The target is the tRNA threonylcarbamoyladenosine biosynthesis protein TsaE from a Marinimicrobia bacterium.

Target sequence: MVEVVSKSAEDTKKLGKAIGEKLHGGEVVVLIGELGTGKTTMIKGICEGLGVSDPVESPTFTLINEYRGKVPVYHVDCYREERLEEWIELGIGEYLYSGSVVLIEWGERLEEILPDDKITIHLFHDFDQEGVRYIQIDGIELSKNELRFLEE

Starting minibinder: MKLSKEEAKEIVKRLKKIGKKYGLKFKPVLRSAGFDPFTKRLYIIVSGKFTKPDGEEKDLFVFFEVFVNPDEEELEEVIKKILEKLKEQ

All structures and binding effects here are model predictions, so experiments could tell a different story.

## Candidate 1: F61L

What happens when F61L puts a smaller hydrophobic side chain on the binder's third strand?

Prediction: The candidate is predicted to bind better than the starting design. Phenylalanine lies against the target's V5 and Y134, while leucine touches only Y134. The contacts don't explain the gain, but an aromatic ring appears unnecessary here. This becomes the working design.

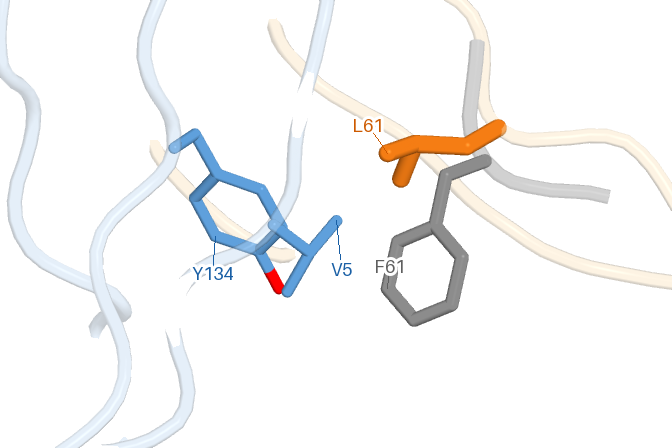
F61L beside target V5 and Y134, with the old side chain in gray, the new one in orange and target residues in blue. Here and below, any dashes link polar atoms that lie close in one sampled model; a bond that most other predictions lack is treated as absent in the text.

## Candidate 2: K5R and G34E

How does the binder fare with K5R in its first helix and G34E on its first strand?

Prediction: The pair brings a predicted gain. Like lysine, R5 rests on target F127 and forms a salt bridge with D128. Glycine had no stable contact, whereas the new glutamate reaches target F124 and hydrogen-bonds to H122, though it also presses against the target's own negatively charged E34. Elsewhere, binder Y43 picks up H122 and binder F38 leaves I32.

The new contacts may outweigh the repulsion, but neither substitution is tested alone. Both carry forward.

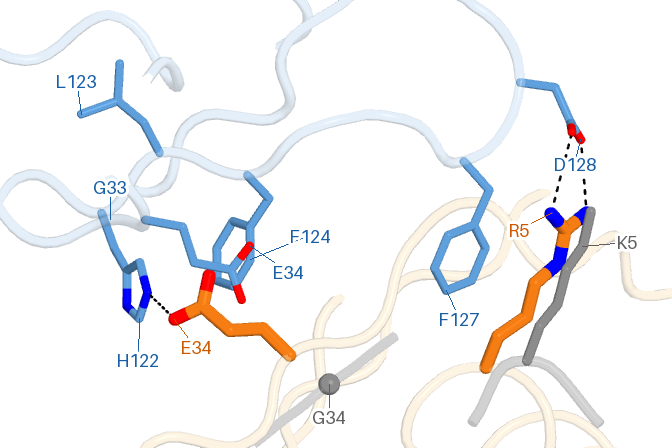
G34E and K5R with target E34, H122, F124, F127 and D128.

## Candidate 3: R5E and S32N

What if R5E reverses the charge on the first helix while S32N enlarges a first-strand side chain?

Prediction: This candidate comes out behind in the prediction. Binder E5 still touches target F127 but cannot pair with the acidic D128. Asparagine touches target H125, giving up serine's hydrogen bond to that residue's backbone and its contact with Y134. Either change could be responsible, and neither is kept.

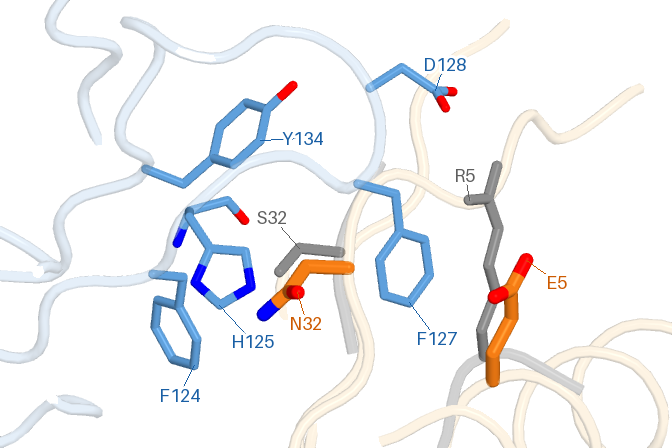
S32N and R5E near target H125, F127, D128 and Y134.

## Candidate 4: F63V

What does F63V, a swap from a ring to a short branched side chain, do on the third strand?

Prediction: It is predicted to bind worse. Phenylalanine spans the target's E3, F124, Y134 and Q136, while valine reaches only F124 and Q136. Valine suits a strand well, but it seems too small to cover this patch. F63 stays.

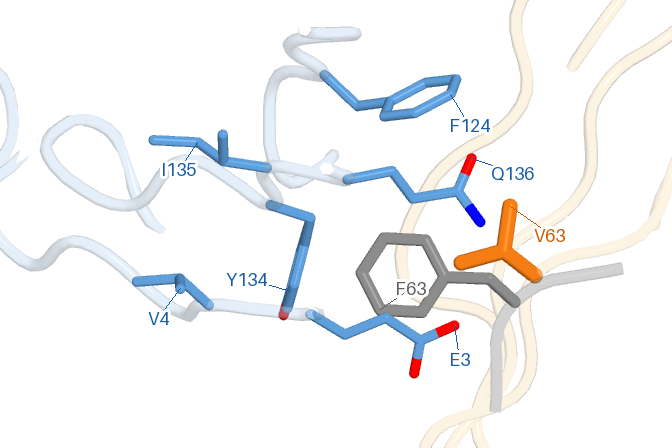
F63V facing target E3, F124, Y134 and Q136.

## Candidate 5: M1R, R5V and F63Y

What comes of combining M1R at the binder's N-terminus, R5V in the first helix and F63Y on the third strand?

Prediction: The combination is inferior by the score. R1 trades methionine's contact with target F127 for a salt bridge to target E34. Binder V5 keeps F127 but loses the bridge to D128, and Y63 has the same neighbors as phenylalanine. The new salt bridge may not make up for what is lost, though the added hydroxyl could also matter. The working design is unchanged.

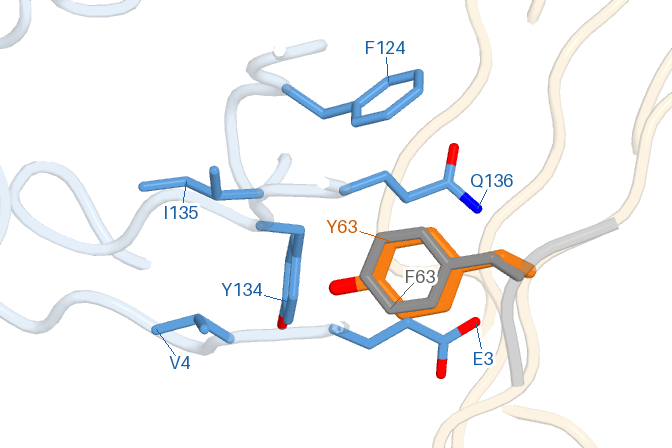
F63Y among target E3, F124, Y134 and Q136.

## Candidate 6: E34K and I45L

How does the binder respond to E34K on the first strand together with I45L on the second?

Prediction: The result is a large predicted loss. Lysine removes the charge conflict with target E34 and still touches it, but loses F124 and the hydrogen bond to H122. L45 keeps target Y134 while also letting go of F124, and binder F63 slips away from E3 and Y134. Holding this aromatic surface seems to matter more than matching the nearby charge. Both substitutions are dropped.

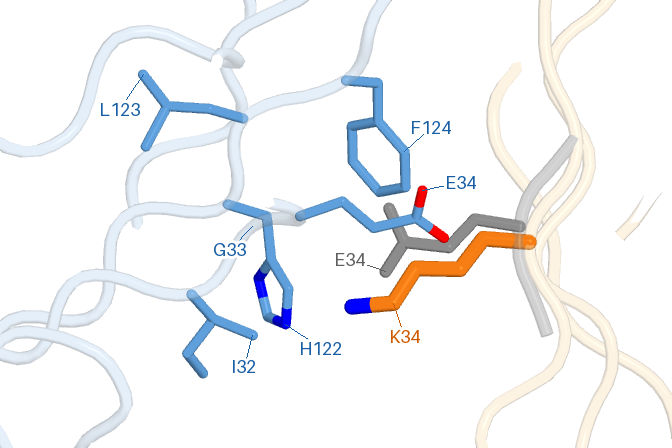
E34K near target E34, H122 and F124.

## Candidate 7: S32E

What happens when S32E places a longer, charged side chain on the first strand?

Prediction: The candidate is predicted to bind far worse. Serine hydrogen-bonds to the backbone of target H125 and touches Y134. With glutamate, no reliable bound arrangement emerges, so its contacts can't be described. Since asparagine also lost that hydrogen bond, the site probably suits a small polar residue. S32 remains.

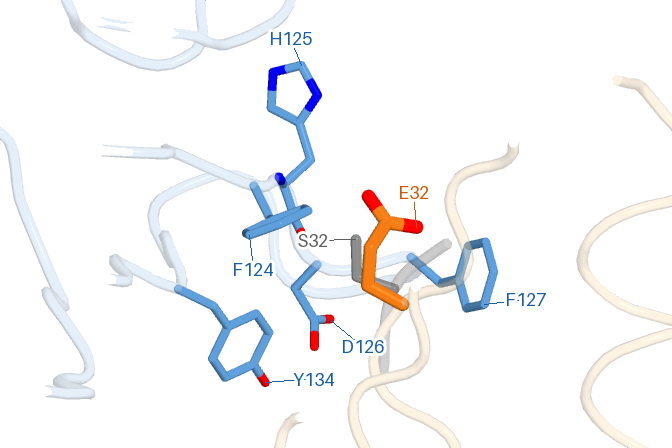
S32E with target F124, H125, D126, F127 and Y134.

## Candidate 8: R5L, R31H and L61H

What is the effect of R5L in the first helix, R31H on the first strand and L61H on the third?

Prediction: Together they come out far behind in the prediction. H31 preserves arginine's backbone hydrogen bond with target F127 and its contact with Y134, and adds hydrogen bonds to D126 and Y134. H61 keeps Y134 and adds target V5. However, L5 holds F127 without the D128 salt bridge, and binder E34 loses its hydrogen bond to H122.

Those losses, or the cost of burying polar histidines, may outweigh the additions. None of the substitutions is kept.

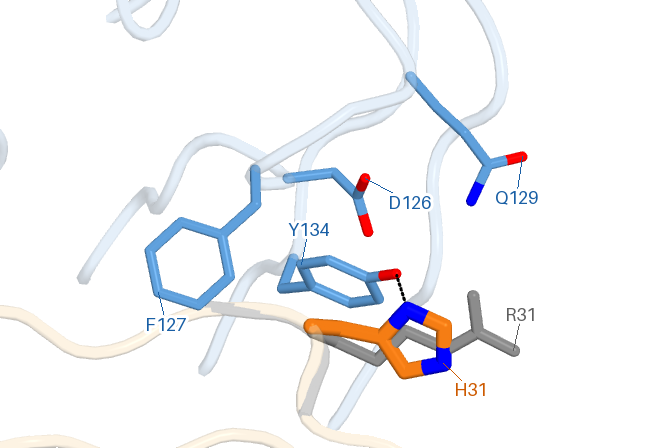
R31H beside target D126, F127 and Y134.

## Candidate 9: I45V

Does trimming a methyl group from the second strand with I45V make a difference?

Prediction: Predicted binding is about the same. Valine touches target F124 and Y134 just as isoleucine does. Both branch close to the backbone, unlike the leucine that lost F124, so shape may count for more than size here. The working design keeps I45.

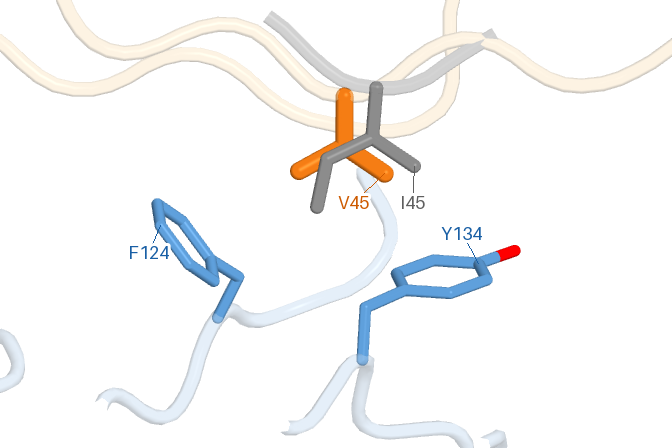
I45V against target F124 and Y134.

## Candidate 10: F38D and Y43H

What follows from F38D in a binder loop and Y43H on the second strand?

Prediction: The candidate is roughly level by the score. Phenylalanine lies against the target's helical E108 and R109, while aspartate finds no lasting partner. H43 takes over tyrosine's contacts with target H122 and F124. Unless the effects cancel, the loop contact contributes little and a smaller ring suffices at 43. Neither substitution carries forward.

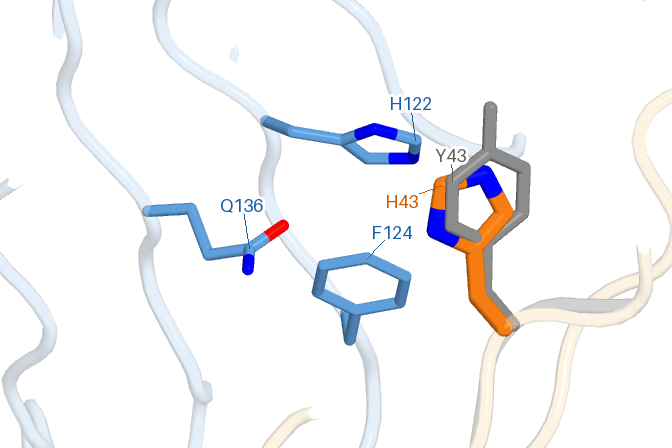
Y43H near target H122, F124 and Q136.

## Candidate 11: R5S, D36S and F63Y

How do R5S in the first helix, D36S on the first strand and F63Y on the third work together?

Prediction: They give a predicted loss. S36 removes a negative charge near target E108 but makes no stable contact, and Y63 again matches phenylalanine's contacts. S5 touches target F127 without bridging to D128.

Every candidate lacking that bridge has fallen behind in the prediction, although always with other substitutions present, and F63Y is also a suspect here. The working design stands.

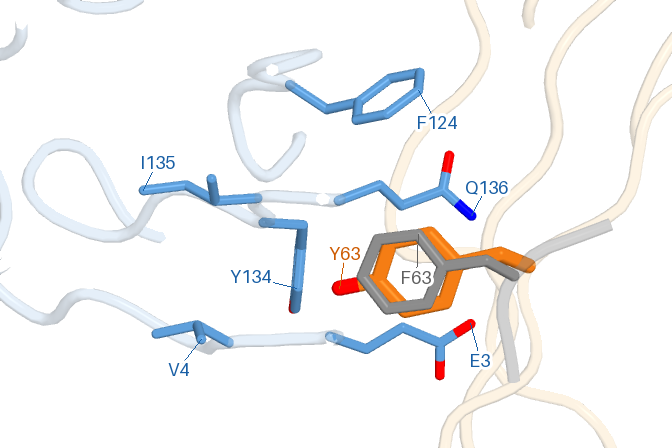
F63Y beside target E3, F124, Y134 and Q136.

## Candidate 12: L3E, I45V and S47T

What happens with L3E in the first helix plus I45V and S47T on the second strand?

Prediction: This set is superior by the score. Binder position 3 has no stable target contact before or after, and V45 retains target F124 and Y134. T47 just brushes Y134, where serine had no regular contact. Meanwhile, binder L61 gains the target's E3 and V4.

Because I45V alone was neutral, the gain probably involves the other substitutions, perhaps through a small shift in how the strands settle. All three enter the working design.

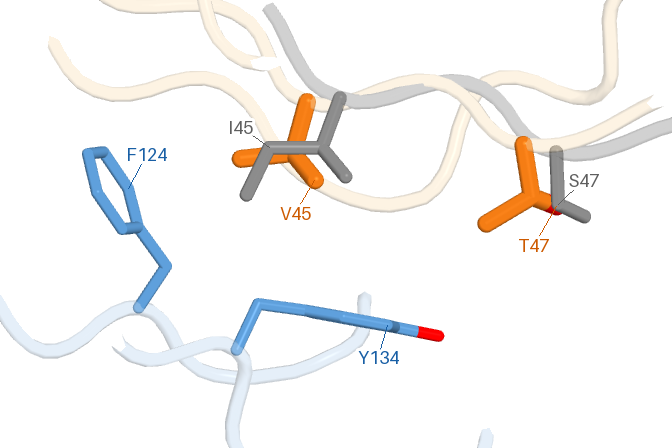
I45V and S47T with target F124 and Y134.

## Candidate 13: F38K

What does a positive charge do in the binder's loop, by way of F38K?

Prediction: There is little change in predicted binding. In the current working design, F38 touches target E82 and R109, whereas lysine only grazes R109. Binder D36 also no longer sits close to the like-charged E108. As with aspartate, losing the ring has no clear cost, which suggests this loop is peripheral. F38 stays.

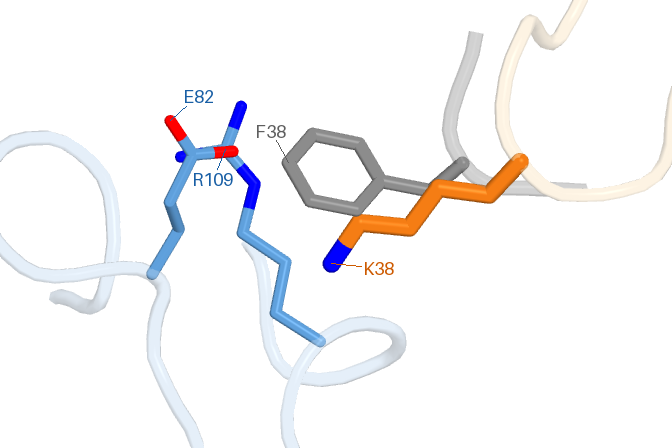
F38K near target E82 and R109.

## Candidate 14: E34Y

How does the first strand fare when E34Y exchanges an acid for an aromatic ring?

Prediction: It comes out ahead in the prediction. Tyrosine keeps the contacts with target E34 and F124 and the hydrogen bond to H122, and now also lies against H122. The charge conflict disappears, and binder S32 gains F124.

Lysine also removed the conflict but lost H122 and F124, so tyrosine's likely advantage is that it relieves the repulsion while holding both. Y34 joins the working design.

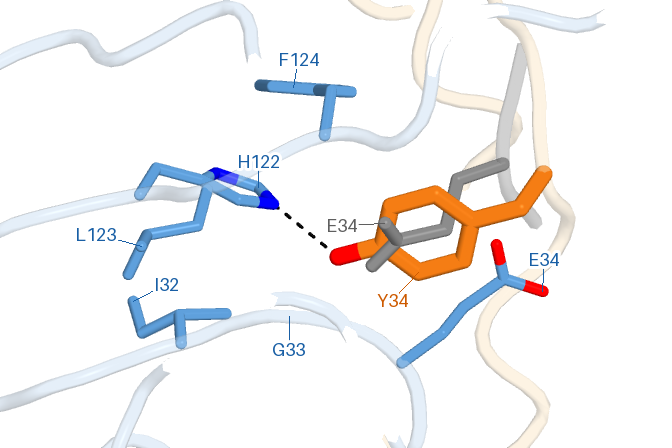
E34Y with target E34, H122 and F124.

## Candidate 15: F63V

With Y34, V45 and T47 now in place, what does F63V do on the third strand?

Prediction: The candidate is predicted to bind worse. Valine keeps target E3, F124 and Q136 but misses Y134 and I135. Binder S32 also loses F124, and Y34 loses its hydrogen bond to H122. Both valine candidates give up Y134, and here the ring appears to steady neighboring contacts too. F63 is retained.

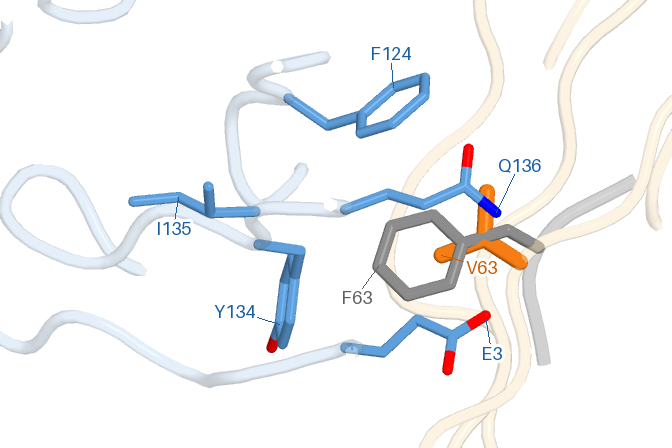
F63V facing target E3, F124, Y134, I135 and Q136.

## What the predictions favor

Candidate 14 is the best design overall and is predicted to bind far better than the start, with a confidently modelled interface. It differs by L3E, K5R, G34Y, I45V, S47T and F61L.

Final sequence: MKESREEAKEIVKRLKKIGKKYGLKFKPVLRSAYFDPFTKRLYIVVTGKFTKPDGEEKDLLVFFEVFVNPDEEELEEVIKKILEKLKEQ

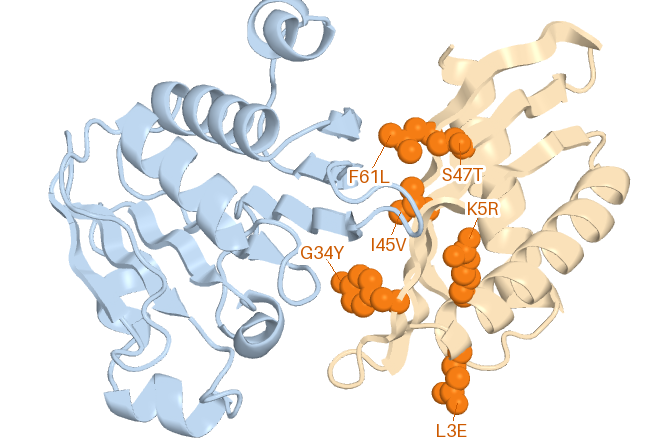
The final complex, with the target in pale blue, the binder in pale orange and side chains that differ from the start as orange spheres.

The predictions favor a binder whose strands cover the target's F124 and Y134. That means phenylalanine at binder position 63, valine or isoleucine at 45, and leucine over phenylalanine at 61. At 34, tyrosine does best, offering a neutral ring and a hydrogen bond to target H122, which a ring at 43 also touches.

Along the target's loop, the favored arrangement surrounds F127 with binder M1, R5, L30 and A33, and links it to the backbone of R31. A small serine at 32 bonds to the backbone of target H125, and a positive side chain at 5 pairs with D128. Binder K85 forms another salt bridge, with target E3, though it is never varied. Position 38 appears tolerant.

The clearest things to avoid are glutamate at 32 and valine at 63. With less certainty, because the substitutions come in groups, the predictions also argue against removing the positive charge at 5, or giving up contact with target H122 and F124 to fix a nearby charge conflict.